Binder substitutions against an HTH hxlR-type domain-containing protein

The target is an HTH hxlR-type domain-containing protein, modelled with this sequence: MGDRWKMLIVRDLLERTMRFGELQRSVGHISQKVLTQHLRALEESGLVHREVYAEVPPRVEYSLTELGRTLKPIHDTMAAWGNLYKKEISKA

The starting minibinder, which is the first working design: MSKIAKLLGAKEPQFPRVLEKLAKKYGVSEKDVEELIKEHSDAFREFNRNLEKMIKFGKGGKEAIKFFDLLFEMFFKNDALPVIKEMRKRKQ

Folding the sequences together gives this model.
């Protein structure tokens, strides 16, 4: 499902800015064509920013936009809650 | 206004509706969800505030809201449901 791929891409970009190859390896089991398709869709949606640095060869990086970064406190709160409460349950 | 909306301090209906939909989808009562919110009020109020911020952010908000729904459903299935089941056990 395309939404699952987009979710995994956004999750990885919540951690740091990444190059295409880094994203492909981190998401796993995704073709270059499919990753390109989803990154373009995420860019068009305003969640992901694509930056090109003038180097030889050009370096391309992907990061979350200001809008995309609004997902970070949501993700962090969910993760912290799950880890903390799971620890409390496992102590029993 | 629903009891869930009141517990969340919700100014917008979106997060209460997400919770009600997920409760129905995963076969838990609204009372179970209310108890979860009461026990974890700060986290659930923060989830609501962050979703409301995303709604107010503007033009890109639809896609961000869609990503919030997907992210929260994963959290609900993987983290919230186990907690609800544990809370039920403790009452027996």
């Amino acid at each position: 499902m395309g939404d699952r791929w987009k979710m995994l891409i956004v999750r990885d970009l919540l951690e740091r800015t990444m190059r295409f190859g880094e994203l492909q390896r981190s998401v796993g089991h995704i073709s270059q064509k499919v990753l390109t398709q989803h990154l373009r869709a995420l860019e068009e949606s305003g969640l992901v920013h694509r930056e090109v640095y003038a180097e030889v060869p050009p370096r391309v990086e992907y990061s979350l936009t200001e809008l995309g970064r609004t997902l970070k406190p949501i993700h962090d709160t969910m993760a912290a809650w799950g880890n903390l409460y799971k620890k409390e349950i496992s102590k029993a | 206004m629903s009891k869930i909306a009141k517990l969340l301090g919700a100014k917008e209906p979106q997060f209460p509706r997400v919770l009600e939909k997920l409760a129905k989808k995963y076969g838990v009562s609204e009372k179970d969800v209310e108890e979860l919110i009461k026990e974890h009020s700060d986290a659930f109020r923060e989830f609501n505030r962050n979703l409301e911020k995303m709604i107010k952010f503007g033009k890109g908000g639809k896609e961000a809201i869609k990503f919030f729904d997907l992210l929260f459903e994963m959290f609900f299935k993987n983290d919230a449901l186990p907690v609800i089941k544990e809370m039920r056990k403790r009452k027996q």

Structures and outcomes here are computed, not measured, with binding predicted from how a model rates each interface.

What happens with F57G, in the binder's fourth helix? The candidate scores about level with the working design and is set aside. F57 lies against target E66, L67 and T70, whereas glycine only grazes L67. A new backbone hydrogen bond from binder G60 to target S45 may help offset the loss.

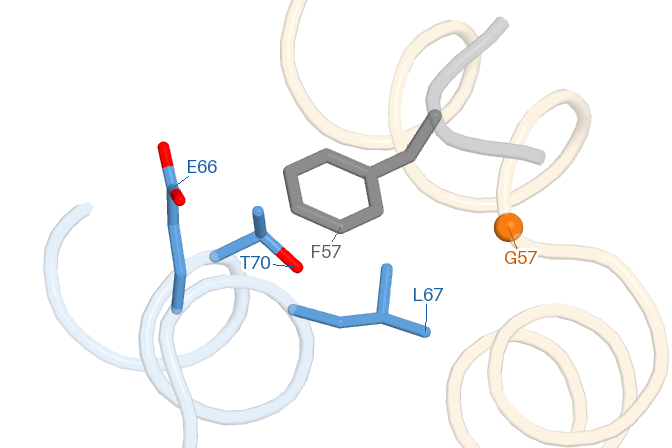
F57G beside target E66, L67 and T70, with the old side chain gray, the new residue orange and the target blue. Only one of the repeated predictions is pictured each time, with dashes for its possible hydrogen bonds; the discussion ignores those that don't recur across predictions.

How does F72E, in the fifth helix, fare? The calculation disfavors it. F72 rests on target M78, and a charged glutamate probably suits that nonpolar neighbor poorly. The candidate cannot be placed reliably, so its contacts are unknown.

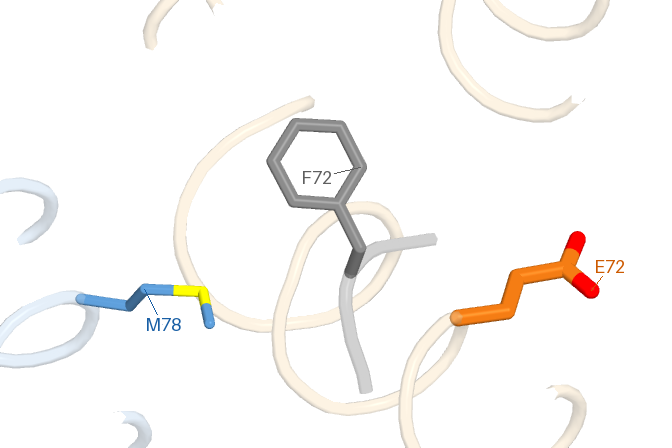
F72E with target M78.

What does F47I do in the fourth helix? It scores above the working design and replaces it. Isoleucine keeps the ring's contacts with target T77 and M78, while binder A43 and F44 now reach target W81. The smaller hydrophobic side chain may let this helix settle closer.

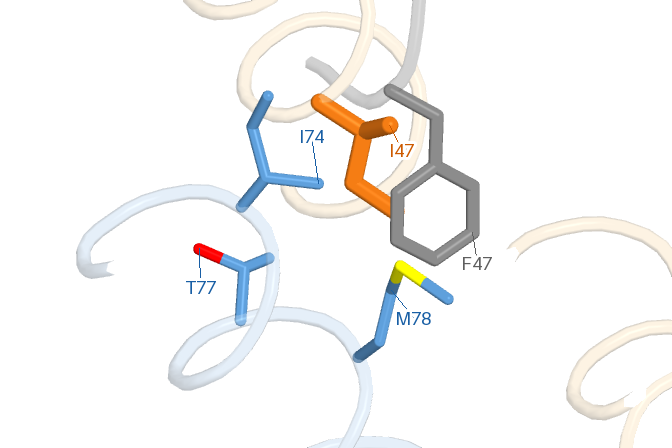
F47I near target I74, T77 and M78.

What about F44I/L71V, one substitution in each of those helices? This pair scores below the working design. Position 44 still touches target W81, but position 71 keeps target M7 and loses M78. Binder D79 and V83 also part from target W81. Valine may be too short, though neither substitution is tested alone.

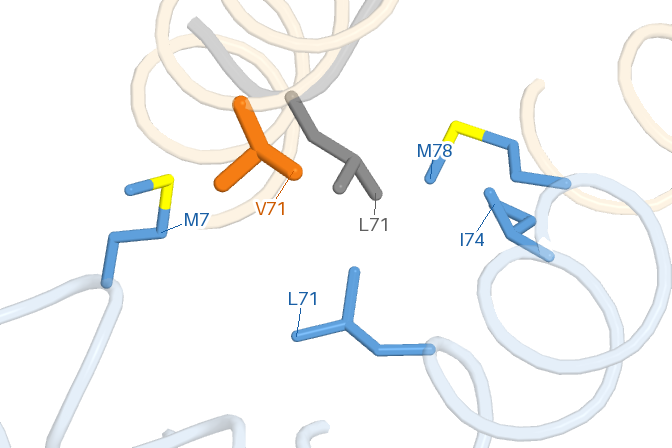
Binder L71V among target M7, L71, I74 and M78.

Where does F75L, in the fifth helix, rank? It is disfavored. F75 spans target M78 and W81, while leucine reaches only M78. Despite some contacts gained elsewhere, the broad aromatic ring seems a better partner for the tryptophan.

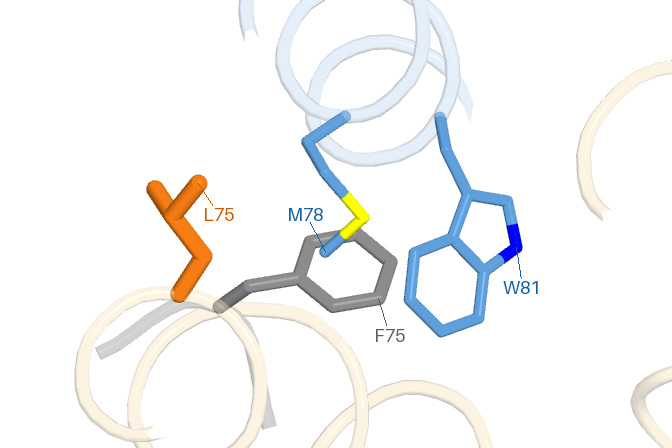
F75L with target M78 and W81.

Does the loop substitution H40R make a difference? The result is essentially a tie, and histidine stays. H40 hydrogen-bonds to target W81 and leans on both W81 and Y85. Arginine still touches W81 but exchanges the other interactions for a salt bridge to target E88, apparently an even trade.

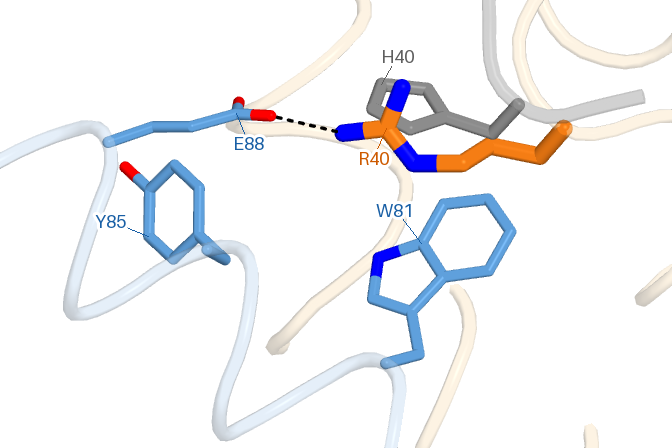
H40R near target W81, Y85 and E88.

What follows from F68A, in the fifth helix? The candidate scores far above the working design and is carried forward. F68 contacts target L71 and I74, whereas alanine scarcely reaches that leucine. Binder M54 now touches both target residues, suggesting that removing the ring makes room for it, although this need not make the ring harmful in every setting.

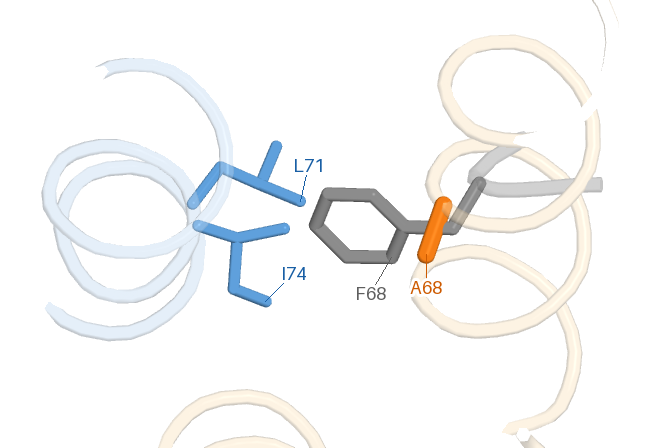
F68A beside target L71 and I74.

How does M54L, in the fourth helix, compare? It scores below the working design. Methionine covers target T70, L71 and I74, and leucine loses I74. Both are hydrophobic, so the difference probably lies in the reach of methionine's flexible, unbranched chain.

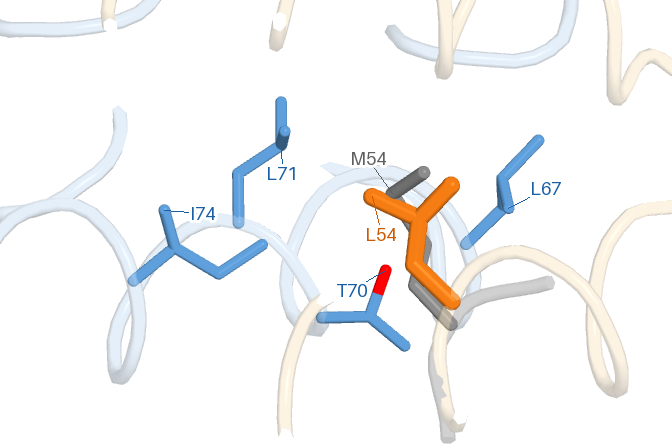
M54L among target L67, T70, L71 and I74.

And F67I, in the fifth helix? The calculation strongly favors it, and it joins the working design. Isoleucine retains target K6, M7, V10 and L71 but gives up L47. Binder E63 takes over that contact and forms a salt bridge with target K6, while binder L70 reaches target M7. Less bulk plausibly lets these neighbors engage.

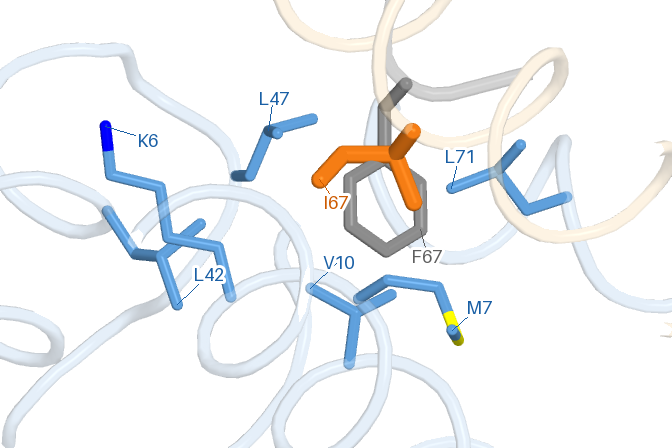
F67I among target K6, M7, V10, L42, L47 and L71.

What comes of A68G/A80S, both in the fifth helix? The pair scores far below the working design. The alanines only brush target L71 and W81, respectively, and the candidate has no dependable pose, so contacts do not explain the drop. Glycine and serine both support helices less well than alanine, which could unsettle this one.

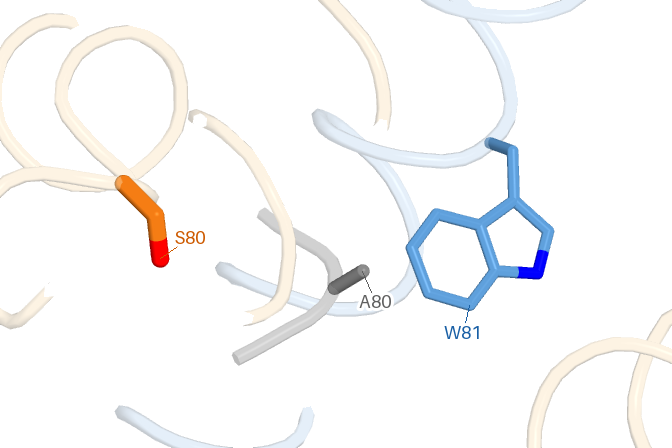
A80S, laid onto the earlier design's pose, near target W81.

What is the effect of M74D, on the same helix? It scores about the same and is not kept. A nonpolar contact with target M7 gives way to a salt bridge with target R4. With both kinds of partner nearby, this position seems to accept either chemistry.

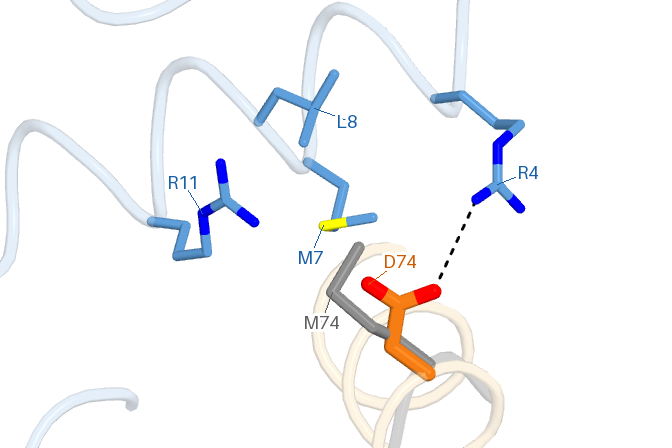
M74D near target R4, M7, L8 and R11.

How does G61N/A68F fare, altering the loop between the two helices and restoring a ring? It is favored and becomes the working design. G61 has no stable target contact, but asparagine hydrogen-bonds to the backbone of target S45 and rests against target L67. F68 again meets target I74. The loop contact is a tempting explanation, since removing this ring helps in an earlier setting, but the two contributions cannot be separated.

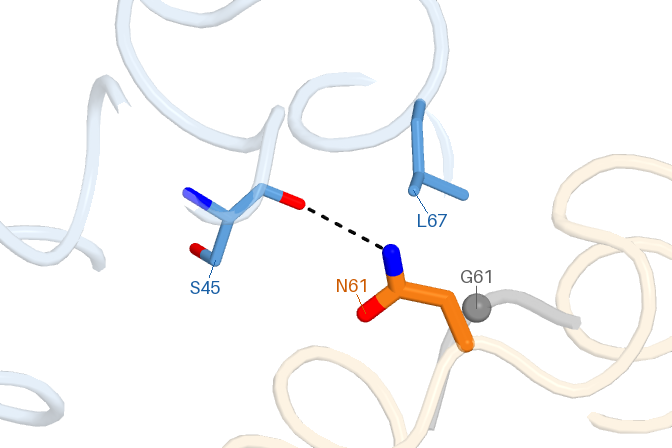
G61N with target S45 and L67.

What about F57K/A64L, in the fourth and fifth helices? The calculation has no clear preference, so the working design stands. Lysine keeps target E66 and L67, adds T70 and pairs its charge with E66. Leucine extends alanine's contact with target L67 to L47 and L71. Binder N61 and I67 lose some packing, however, perhaps cancelling the gains.

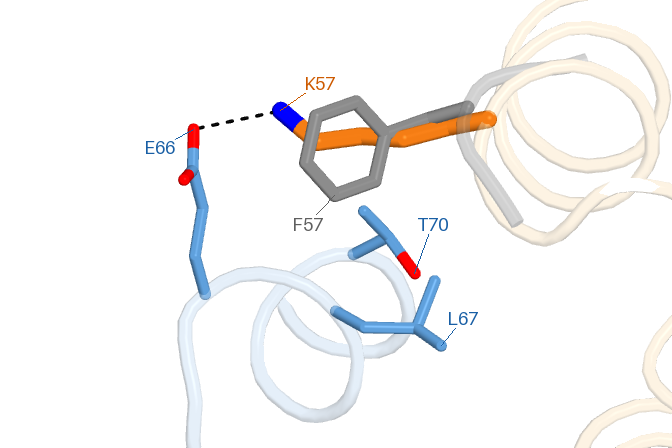
F57K beside target E66, L67 and T70.

Does L71I, in the binder's fifth helix, matter? It ranks about even, and leucine stays. Isoleucine holds on to target M7 and loses target R11, which suggests that the arginine contact contributes little here.

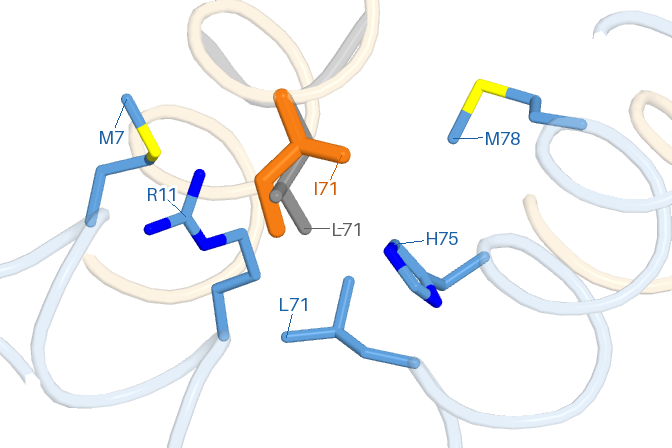
Binder L71I among target M7, R11, L71, H75 and M78.

What does M54N do in the fourth helix? It is heavily disfavored. Methionine now lies on target T70 and L71, and asparagine keeps only T70. Binder F57 also loses target E66 and L67, and binder A64 loses that same leucine. A short polar amide appears unable to sustain the packing around this largely nonpolar patch.

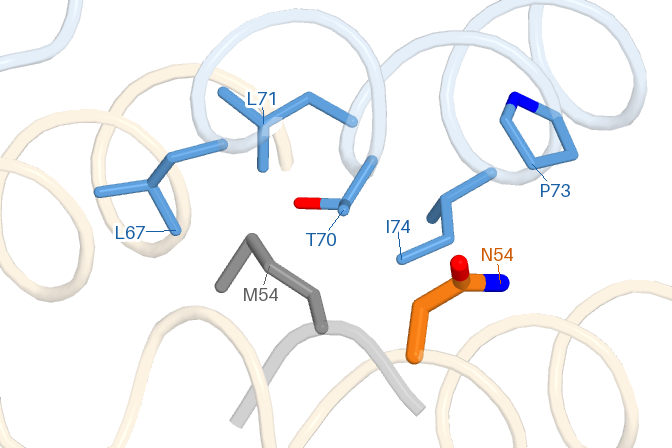
M54N among target L67, T70, L71, P73 and I74.

Where does L70G, in the fifth helix, land? It scores roughly level and is not adopted. Leucine touches target D3 and M7, while glycine only skims M7. The contacts do not show why that loss costs so little.

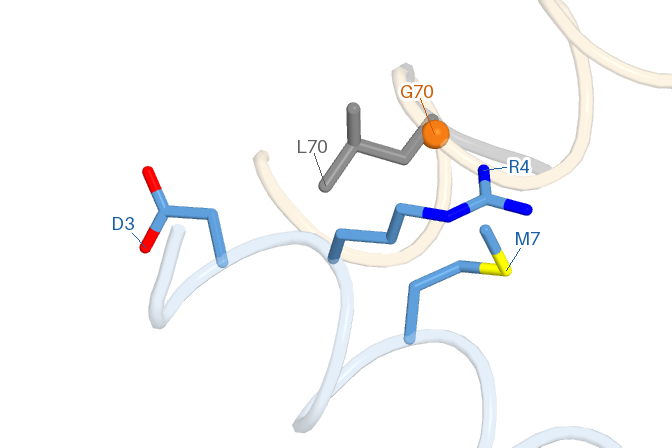
L70G near target D3, R4 and M7.

How does I67W, on the same helix, compare? The candidate scores below the working design. Tryptophan keeps target M7, V10 and L71, loses K6, adds L14 and hydrogen-bonds to the M7 backbone. Meanwhile binder L71 shifts from target M7 and R11 to H75 and M78, and binder A64 leaves target L67. As with phenylalanine here, a large ring may hinder its neighbors.

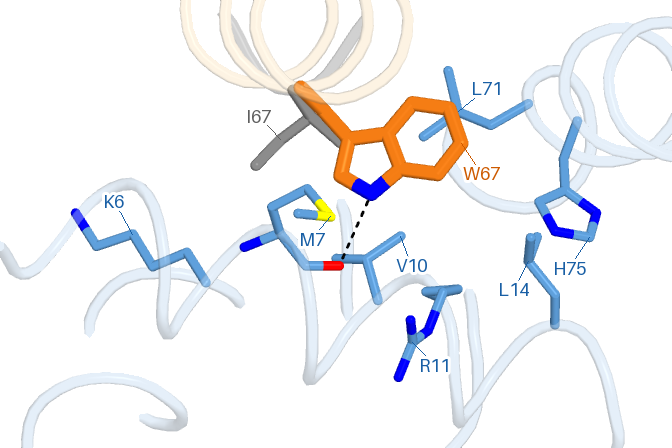
I67W among target K6, M7, V10, L14 and L71.

The best design overall comes from the G61N/A68F candidate and scores far above the start. With F68 restored, its net substitutions are F47I/G61N/F67I.

Its sequence: MSKIAKLLGAKEPQFPRVLEKLAKKYGVSEKDVEELIKEHSDAFREINRNLEKMIKFGKGNKEAIKIFDLLFEMFFKNDALPVIKEMRKRKQ

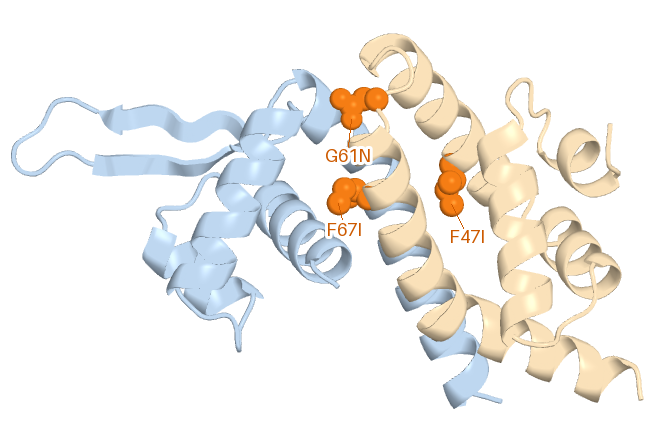
The final complex, with the target pale blue, the binder pale orange and side chains that differ from the start as orange spheres.

Against this target, the predictions favor two binder helices carrying hydrophobic side chains of carefully matched size. Isoleucine is preferred to the aromatic residues tried at binder position 47, facing target T77 and M78, and at position 67, facing target M7, V10 and L71. Elsewhere reach seems to matter: binder M54 suits target T70 and L71, F75 spans target M78 and W81, and F72 covers target M78. Polar contacts accompany this core, from binder H40 to target W81, N61 to target S45, E63 to target K6 and D79 to target K86, though none has an isolated benefit.

The predictions argue against leucine and especially asparagine at binder position 54, glutamate at 72 and leucine at 75, as well as the pairs F44I/L71V and A68G/A80S. Binder positions 40, 57, 70 and 74 tolerate the substitutions tried, and a new salt bridge at 40, 57 or 74 brings no clear gain in predicted binding.